Engineer: Which surface does this nanobody cover on its target, a TonB family protein from Sedimenticola selenatireducens? The target sequence, possibly a single domain, is: MRNLYVTQLLKHIEQFKNYPLPARKRNIEGQVKVSFSLSASGILSGLQVTGGHALLNKATQRALERALPLPPSQVPVEWPIQVSFYLKYSLSM

The starting nanobody is: QVQLVESGGGLVQPGRSLRLSCAASGYDISSYYMAWYRQAPGKQRELVASIYVNGGTDYADSVKGRFTISRDNGKNTVYLQMNSLKPEDTAVYYCNVGLNRYWGQGTQVTVSS

Co-folded model of the target and the binder:
């Protein structure tokens, strides 16, 4: 069962996703897995950004960087929390 | 090719100040998360200060009020102003860009009477 806070983090990070122009021009699509441990103080550790084409993985890393600092939890969570999700890159409408 | 060059470390007495610089080349730092870390002998590397893409900053409790992170996008450089230095601040200080993506080689700060 996905934690409500992890869903909030995904929605937050997704706002900073940009489709890289080189990938768009080459019609490169896919999804990128993001995983990390997050401390109560907002520090990320063990960050992995994998599973997609190199251009998409890099773009996802950049999106995460732009999304910092991550929003605080509005619900109780046990810290540190393991966060994992996919970012999807699609050229369809 | 991305390069980060730290400078400004040295040996100083307690209570003195140092200003560390991290000059970046090969990319524009204005769009990146930037941080200073430090590592004392036999200890784990610890986060000291962060500057976010949106310009906000955060500090470790042990340095809050004494250290200030800033950046000059025109010079493509990140700074760490370290005031009221204590012996426990002795460490190698590392500049980090992009959530552990790029690291400098480090600059030694030694605070000793």

Analyst: It covers a helix bearing the target's Gln61, Arg62, Leu64, Glu65 and Arg66, the Leu68 and Pro69 just beyond, and nearby Ile43 and Leu47. Numbering runs sequentially along each chain, without an antibody scheme. Every structure and binding change here is a computed prediction, not an observation.

Engineer: Suppose I say that Y33W in CDR1 would impair recognition of the target. True?

Analyst: True, predicted recognition is severely impaired. The binder's Tyr33 rests against the target's Leu68, whereas the tryptophan mutant has no reliable pose. The larger double ring may not fit there. The starting design remains the parent.

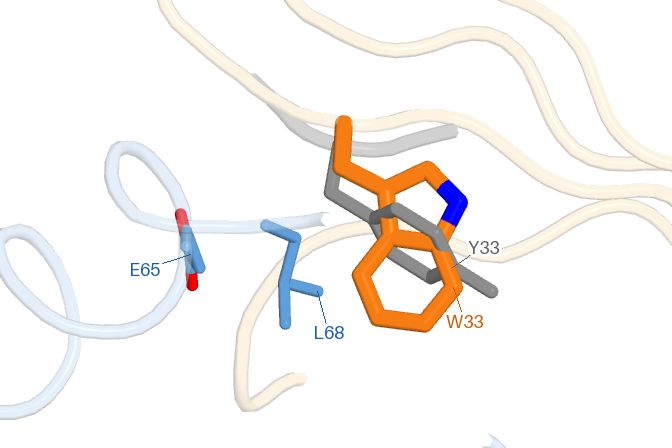
Y33W is overlaid on the parent's pose near target Glu65 and Leu68, with the old side chain gray, the new one orange and target residues blue. In every panel, a dashed line is a polar contact in that particular model; the description keeps to bonds found in a majority of the models.

Engineer: Could G98L with L99M, both in CDR3, weaken the interaction?

Analyst: Yes, it likely weakens it, so neither change is kept. The binder's Gly98 makes a backbone hydrogen bond to the target's Gln61, and its Leu99 nestles among the target's Leu47, Leu64, Glu65 and Leu68. The mutant cannot be placed with confidence. Replacing glycine may constrain the loop, or flexible methionine may fit less snugly.

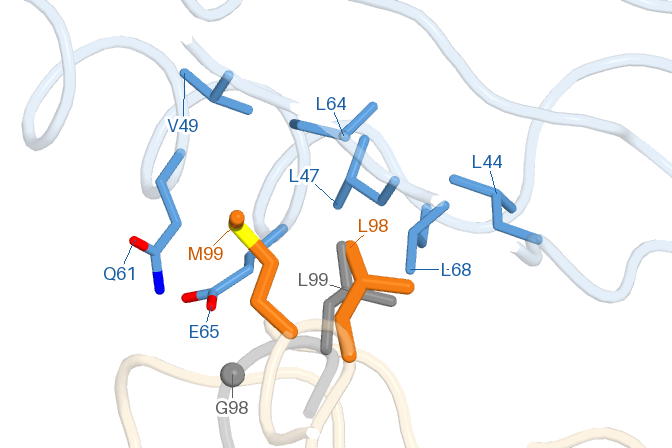
G98L and L99M are shown with target residues including Leu47, Gln61, Leu64, Glu65 and Leu68.

Engineer: Is binding lower or higher after Y27Q and R101D?

Analyst: Higher, by prediction, and this mutant becomes the parent. Binder position 27, in CDR1, has no lasting contact before or after. In CDR3, Arg101 touches the target's Gln61 and forms a salt bridge with its Glu65, but lies near its like-charged Arg62. Asp101 gives up all of these. The binder's Gly98 loses its bond to Gln61, while its Asn100 gains one, and its Leu99 gains a backbone hydrogen bond to Glu65. Relieved repulsion or a resettled loop could help, though neither change is isolated.

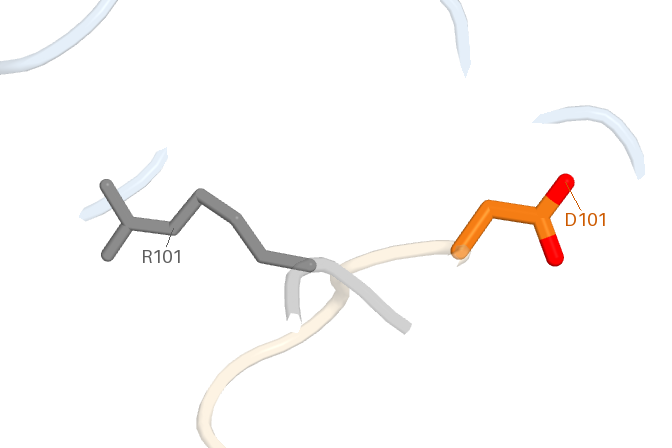
R101D is shown with the two binders superposed and no target residue close enough to draw.

Engineer: Describe the change in predicted affinity from Y32L with Y52W.

Analyst: Predicted affinity falls sharply, and the parent stays. The binder's Tyr32, in CDR1, lies against the target's Arg62, and its Tyr52, in CDR2, covers the target's Leu68 and Pro69. No dependable pose emerges for the mutant. Leucine removes one flat ring and tryptophan enlarges the other, and either could spoil the fit.

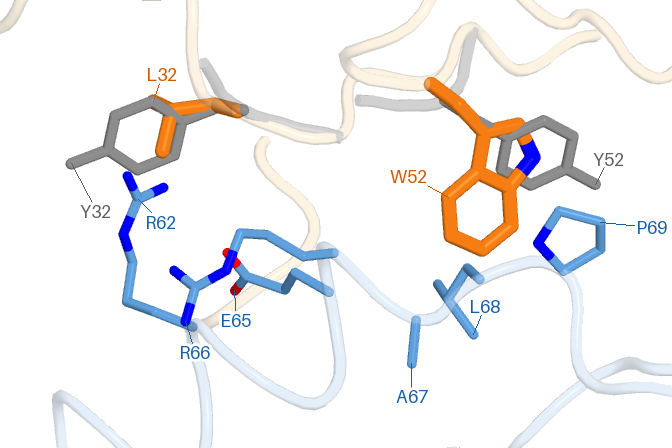
Y32L and Y52W are overlaid on the parent's pose near target Arg62, Leu68 and Pro69.

Engineer: Tell me what Y33D does to affinity.

Analyst: It lowers predicted affinity greatly and is dropped. The binder's tyrosine ring on target Leu68 gives way to a short, charged side chain, and the placement becomes uncertain. Aspartate probably covers leucine poorly and may repel the target's Glu65. With tryptophan also disfavored, the site seems sensitive to both size and chemistry.

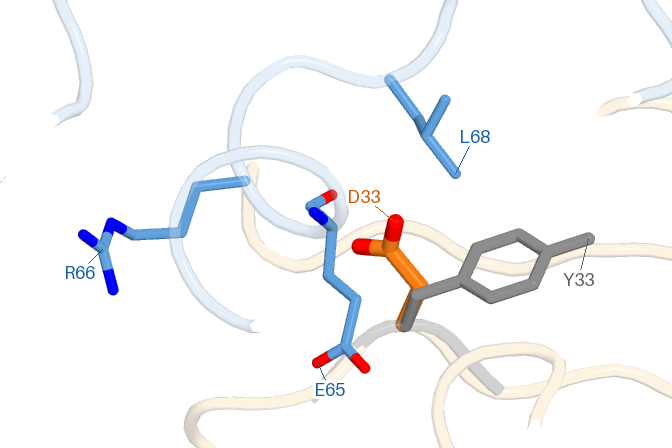
Y33D is overlaid on the parent's pose near target Glu65, Arg66 and Leu68.

Engineer: My colleague thinks the mutant with S31D and Y52S binds more poorly than the parent. Do you agree?

Analyst: Yes, it is predicted to bind far more poorly, so both changes go. The binder's Ser31, in CDR1, hydrogen-bonds to the target's Arg62, including through the backbone. Aspartate might seem a natural partner for arginine, but serine at binder position 52 also removes the ring over target Leu68 and Pro69. With no trustworthy pose, I cannot separate the effects.

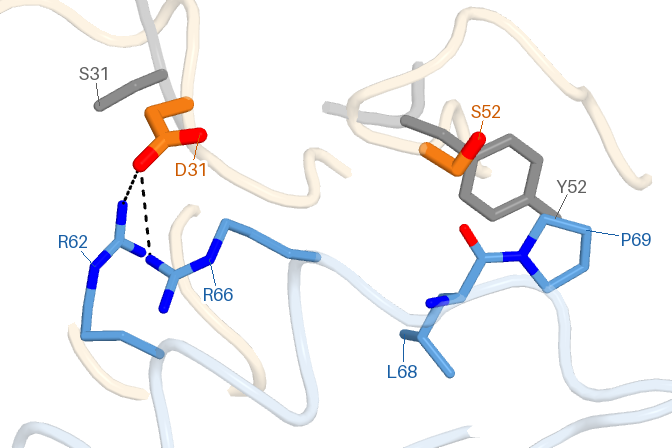
S31D and Y52S are shown with target Arg62, Arg66, Leu68 and Pro69.

Engineer: Y52H on its own would impair recognition. True?

Analyst: True, predicted recognition suffers badly, and the parent keeps its tyrosine. Histidine is aromatic, but smaller and more polar, and the mutant has no convincing pose. This single change suggests that the target's Leu68 and Pro69 need the broader, less polar face of the binder's Tyr52.

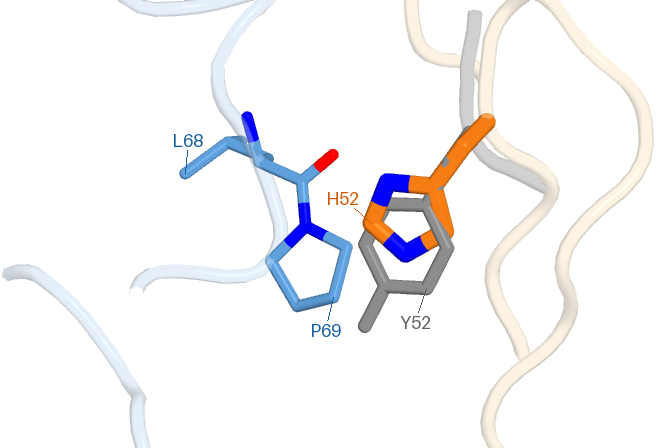
Y52H is overlaid on the parent's pose beside target Leu68 and Pro69.

Engineer: Could Y52L with N100W weaken the interaction?

Analyst: Yes, it likely weakens it a great deal, and neither is adopted. The binder trades its ring on target Leu68 and Pro69 for a branched chain, and the asparagine that bonds to target Gln61 for a bulky ring. The resulting pose is unreliable. Hydrophobicity alone may not suffice at position 52, but the change in CDR3 could also be responsible.

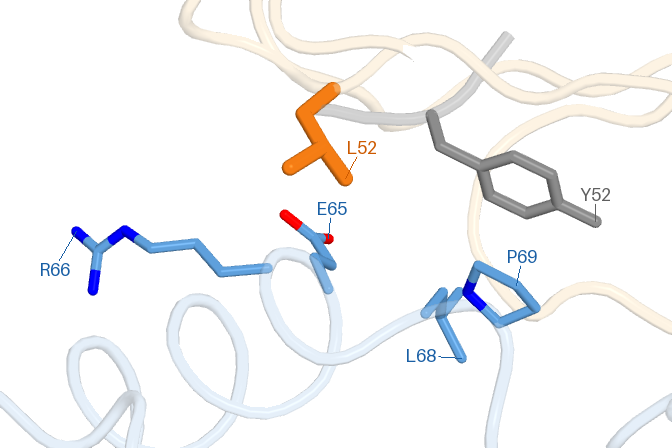
Y52L is shown with target Glu65, Arg66, Leu68 and Pro69.

Engineer: Is binding lower or higher after S31G and V53I?

Analyst: Neither; predicted binding is essentially the same, so the parent stands. The binder's Gly31 keeps the backbone hydrogen bond to target Arg62 but loses serine's other one. In CDR2, Val53 touches the target's Arg66, and the longer isoleucine reaches its Glu65 too. Both changes may be harmless, or a small loss may offset a small gain.

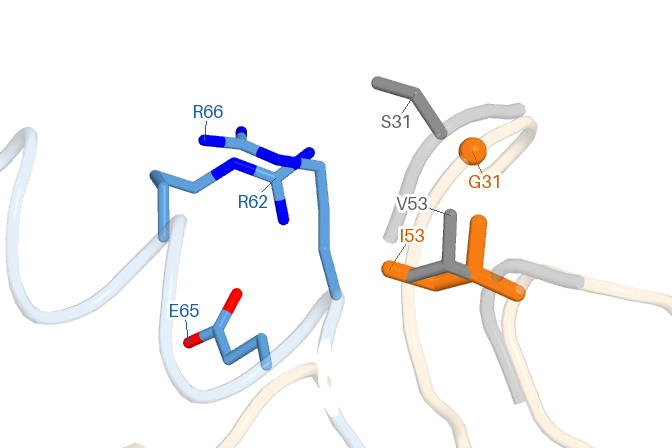
S31G and V53I are shown with target Arg62, Glu65 and Arg66.

Engineer: How does predicted affinity respond to S31R with L99I?

Analyst: It falls, and the pair is set aside. The binder's Arg31 retains only the backbone bond to target Arg62 and brings a like charge toward it. Its Ile99 touches the same target residues as leucine and adds a backbone bond to the target's Gln61, while its Asn100 loses the bond to that glutamine. Repulsion or isoleucine's different branching might account for the decline.

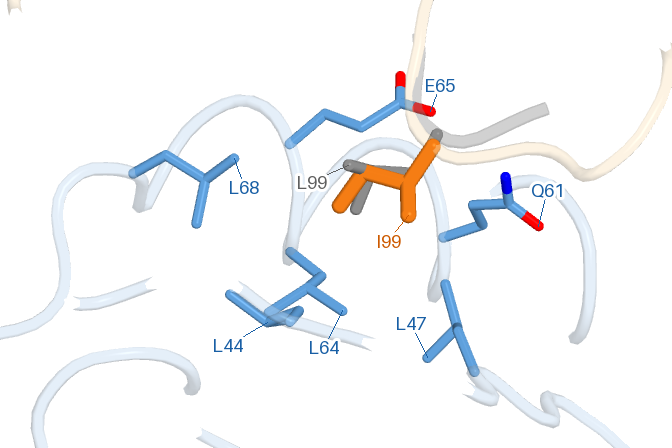
L99I is shown with target residues including Leu47, Gln61, Leu64, Glu65 and Leu68.

Engineer: Tell me what N54S does to affinity.

Analyst: It lowers predicted affinity, so asparagine stays. Neither side chain at this CDR2 position makes a persistent contact with the target, which leaves the result unexplained by contacts.

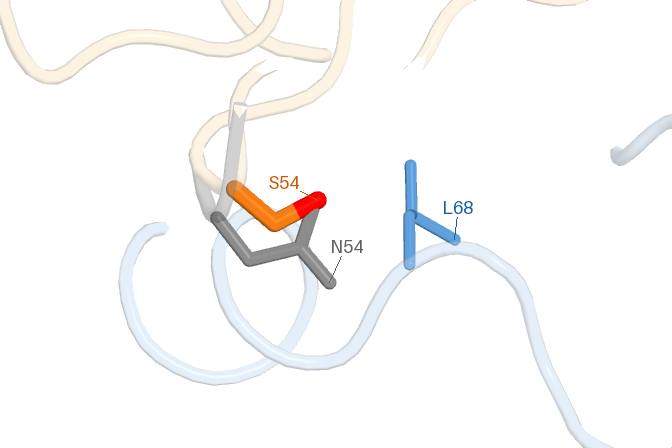
N54S is shown with target Leu68.

Engineer: My colleague expects the D58F mutant to bind more poorly than the parent. What is your opinion?

Analyst: No, it is predicted to bind more strongly, and it becomes the parent. The binder's Asp58, at the end of CDR2, has no stable contact, whereas phenylalanine settles against the target's Ile43. The binder's framework Leu47 already meets that strand residue, so the ring probably extends a hydrophobic contact that a charged side chain cannot use.

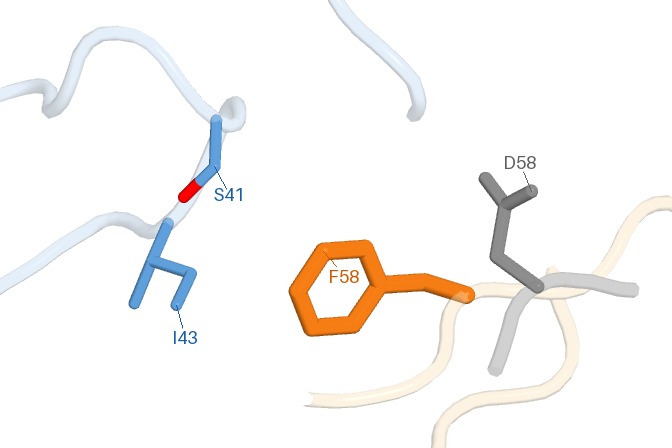
D58F is shown with target Ser41 and Ile43.

Engineer: L99N would impair recognition. True?

Analyst: True, the predicted loss is large, and leucine is retained. In this parent, the binder's Leu99 sits among the target's Leu47, Leu64, Glu65 and Leu68, with backbone bonds to its Gln61 and Glu65. The asparagine mutant has no credible pose. Its amide is similar in size, but probably finds few polar partners among those leucines.

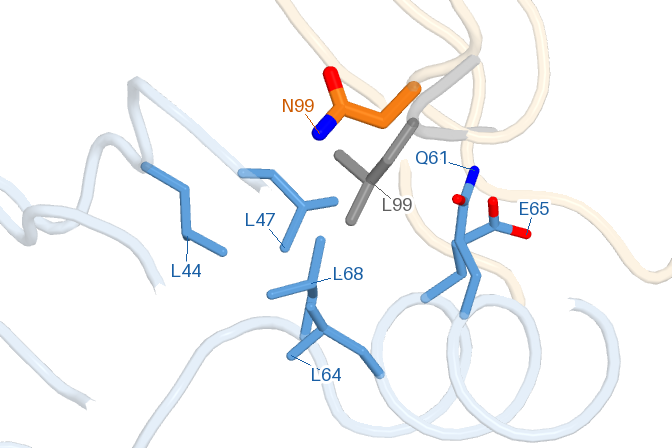
L99N is overlaid on the parent's pose near target Leu47, Gln61, Leu64, Glu65 and Leu68.

Engineer: Could L99F weaken the interaction?

Analyst: Yes, it likely does, though less than asparagine, and it is not kept. The binder's Phe99 touches all of leucine's packing partners and also the target's Leu44, but both backbone hydrogen bonds disappear. The ring may hold the loop out of position, so touching more of the target need not help.

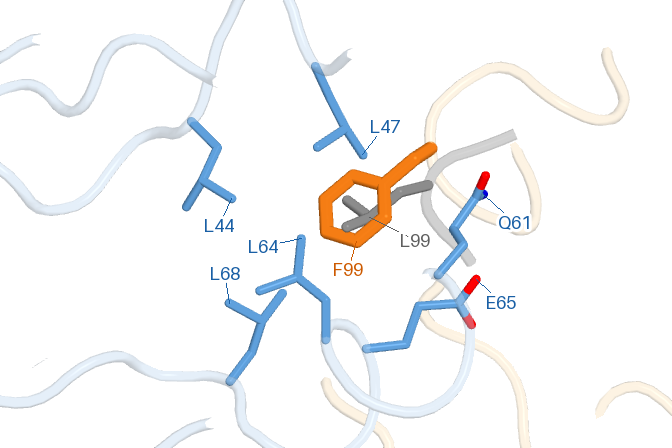
L99F is shown with target residues including Leu44, Leu47, Leu64, Glu65 and Leu68.

Engineer: Is binding lower or higher after L99Y and N100D?

Analyst: Much lower, by prediction, so the parent is unchanged. The binder's Asn100 only grazes target Gln61 in this parent, while its Leu99 fills the hydrophobic site. The mutant's placement is doubtful. Tyrosine brings both bulk and a polar hydroxyl, which may be the main problem, although the new charge could contribute.

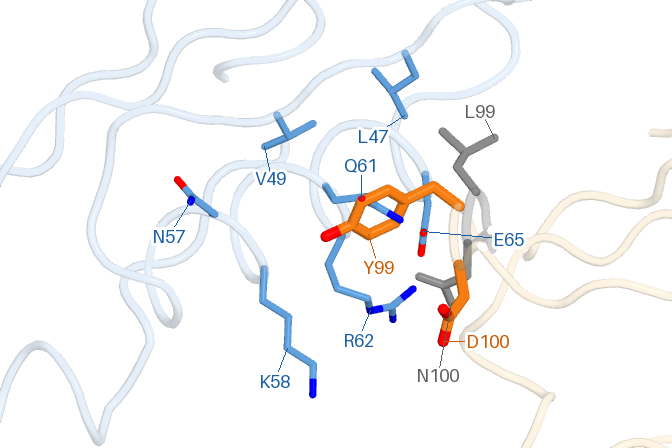
L99Y and N100D are overlaid on the parent's pose near target residues including Leu47, Gln61, Arg62 and Glu65.

Engineer: Describe the change in predicted affinity from S31G alone.

Analyst: Predicted affinity holds steady, and serine stays. The binder's Ser31 has a backbone hydrogen bond to the target's Arg62 in this parent, while glycine only brushes that residue. The bond appears to contribute little.

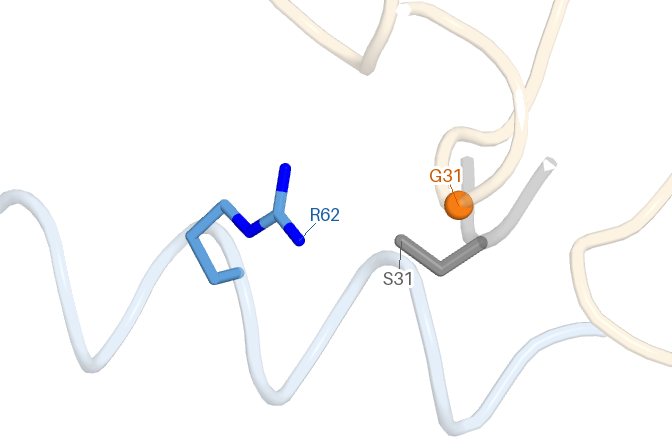
S31G is shown with target Arg62.

Engineer: And what does Y32R do to affinity?

Analyst: It raises predicted affinity, and the change is carried forward. Like the tyrosine, the binder's Arg32 lies against the target's Arg62, but it also forms a salt bridge with the target's Glu65. That seems to outweigh the like charge nearby and the loss of the backbone bond from binder Ser31. Arg101 had the same pair of charged neighbors, so the value of an arginine here may depend on where it comes from.

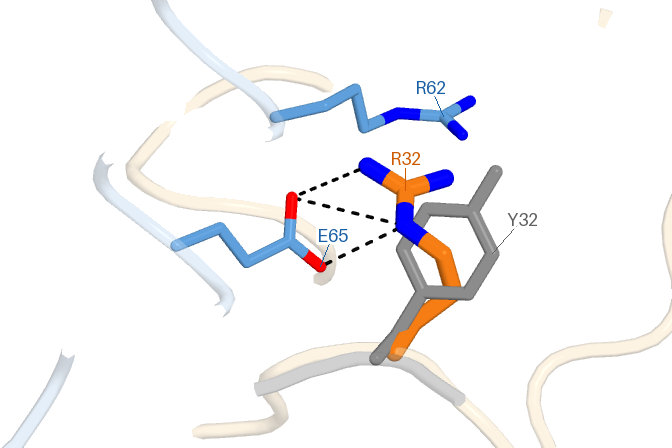
Y32R is shown with target Arg62 and Glu65.

Engineer: Which design comes out best overall?

Analyst: The one combining Y27Q, Y32R, D58F and R101D. It is predicted to bind far better than the start, with a confidently modelled interface. Its sequence is: QVQLVESGGGLVQPGRSLRLSCAASGQDISSRYMAWYRQAPGKQRELVASIYVNGGTFYADSVKGRFTISRDNGKNTVYLQMNSLKPEDTAVYYCNVGLNDYWGQGTQVTVSS

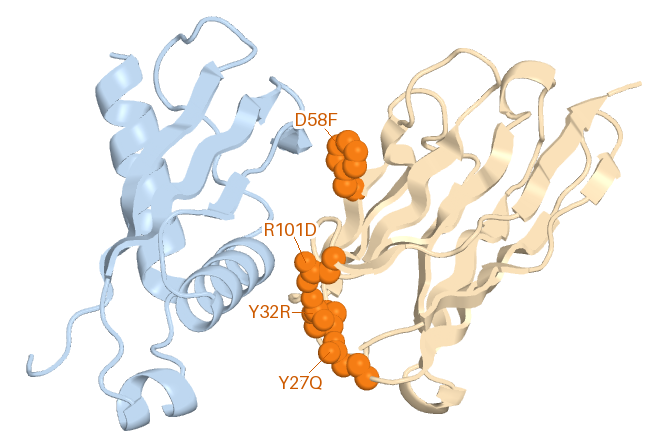
The whole final complex is shown with the target pale blue, the binder pale orange and side chains that differ from the start as orange spheres.

Engineer: So what does this target want from a binder?

Analyst: The predictions favor close-fitting hydrophobic contacts around the helix. Leucine suits binder position 99, among the target's Leu47, Leu64, Glu65 and Leu68. Tyrosine suits position 33, against target Glu65 and Leu68, and position 52, over target Leu68 and Pro69. The binder's Phe58 joins its Leu47 on target Ile43, and its Arg32 pairs with target Glu65. Valine, or perhaps isoleucine, serves at binder position 53 beside target Arg66, and position 31 tolerates glycine.

They also favor keeping the binder's Asn54, for unclear reasons, and Gln27 with Asp101, whose benefit is seen only as a pair. They disfavor polar or aromatic side chains at binder position 99, and every replacement tried for Tyr33 or Tyr52, even by another ring.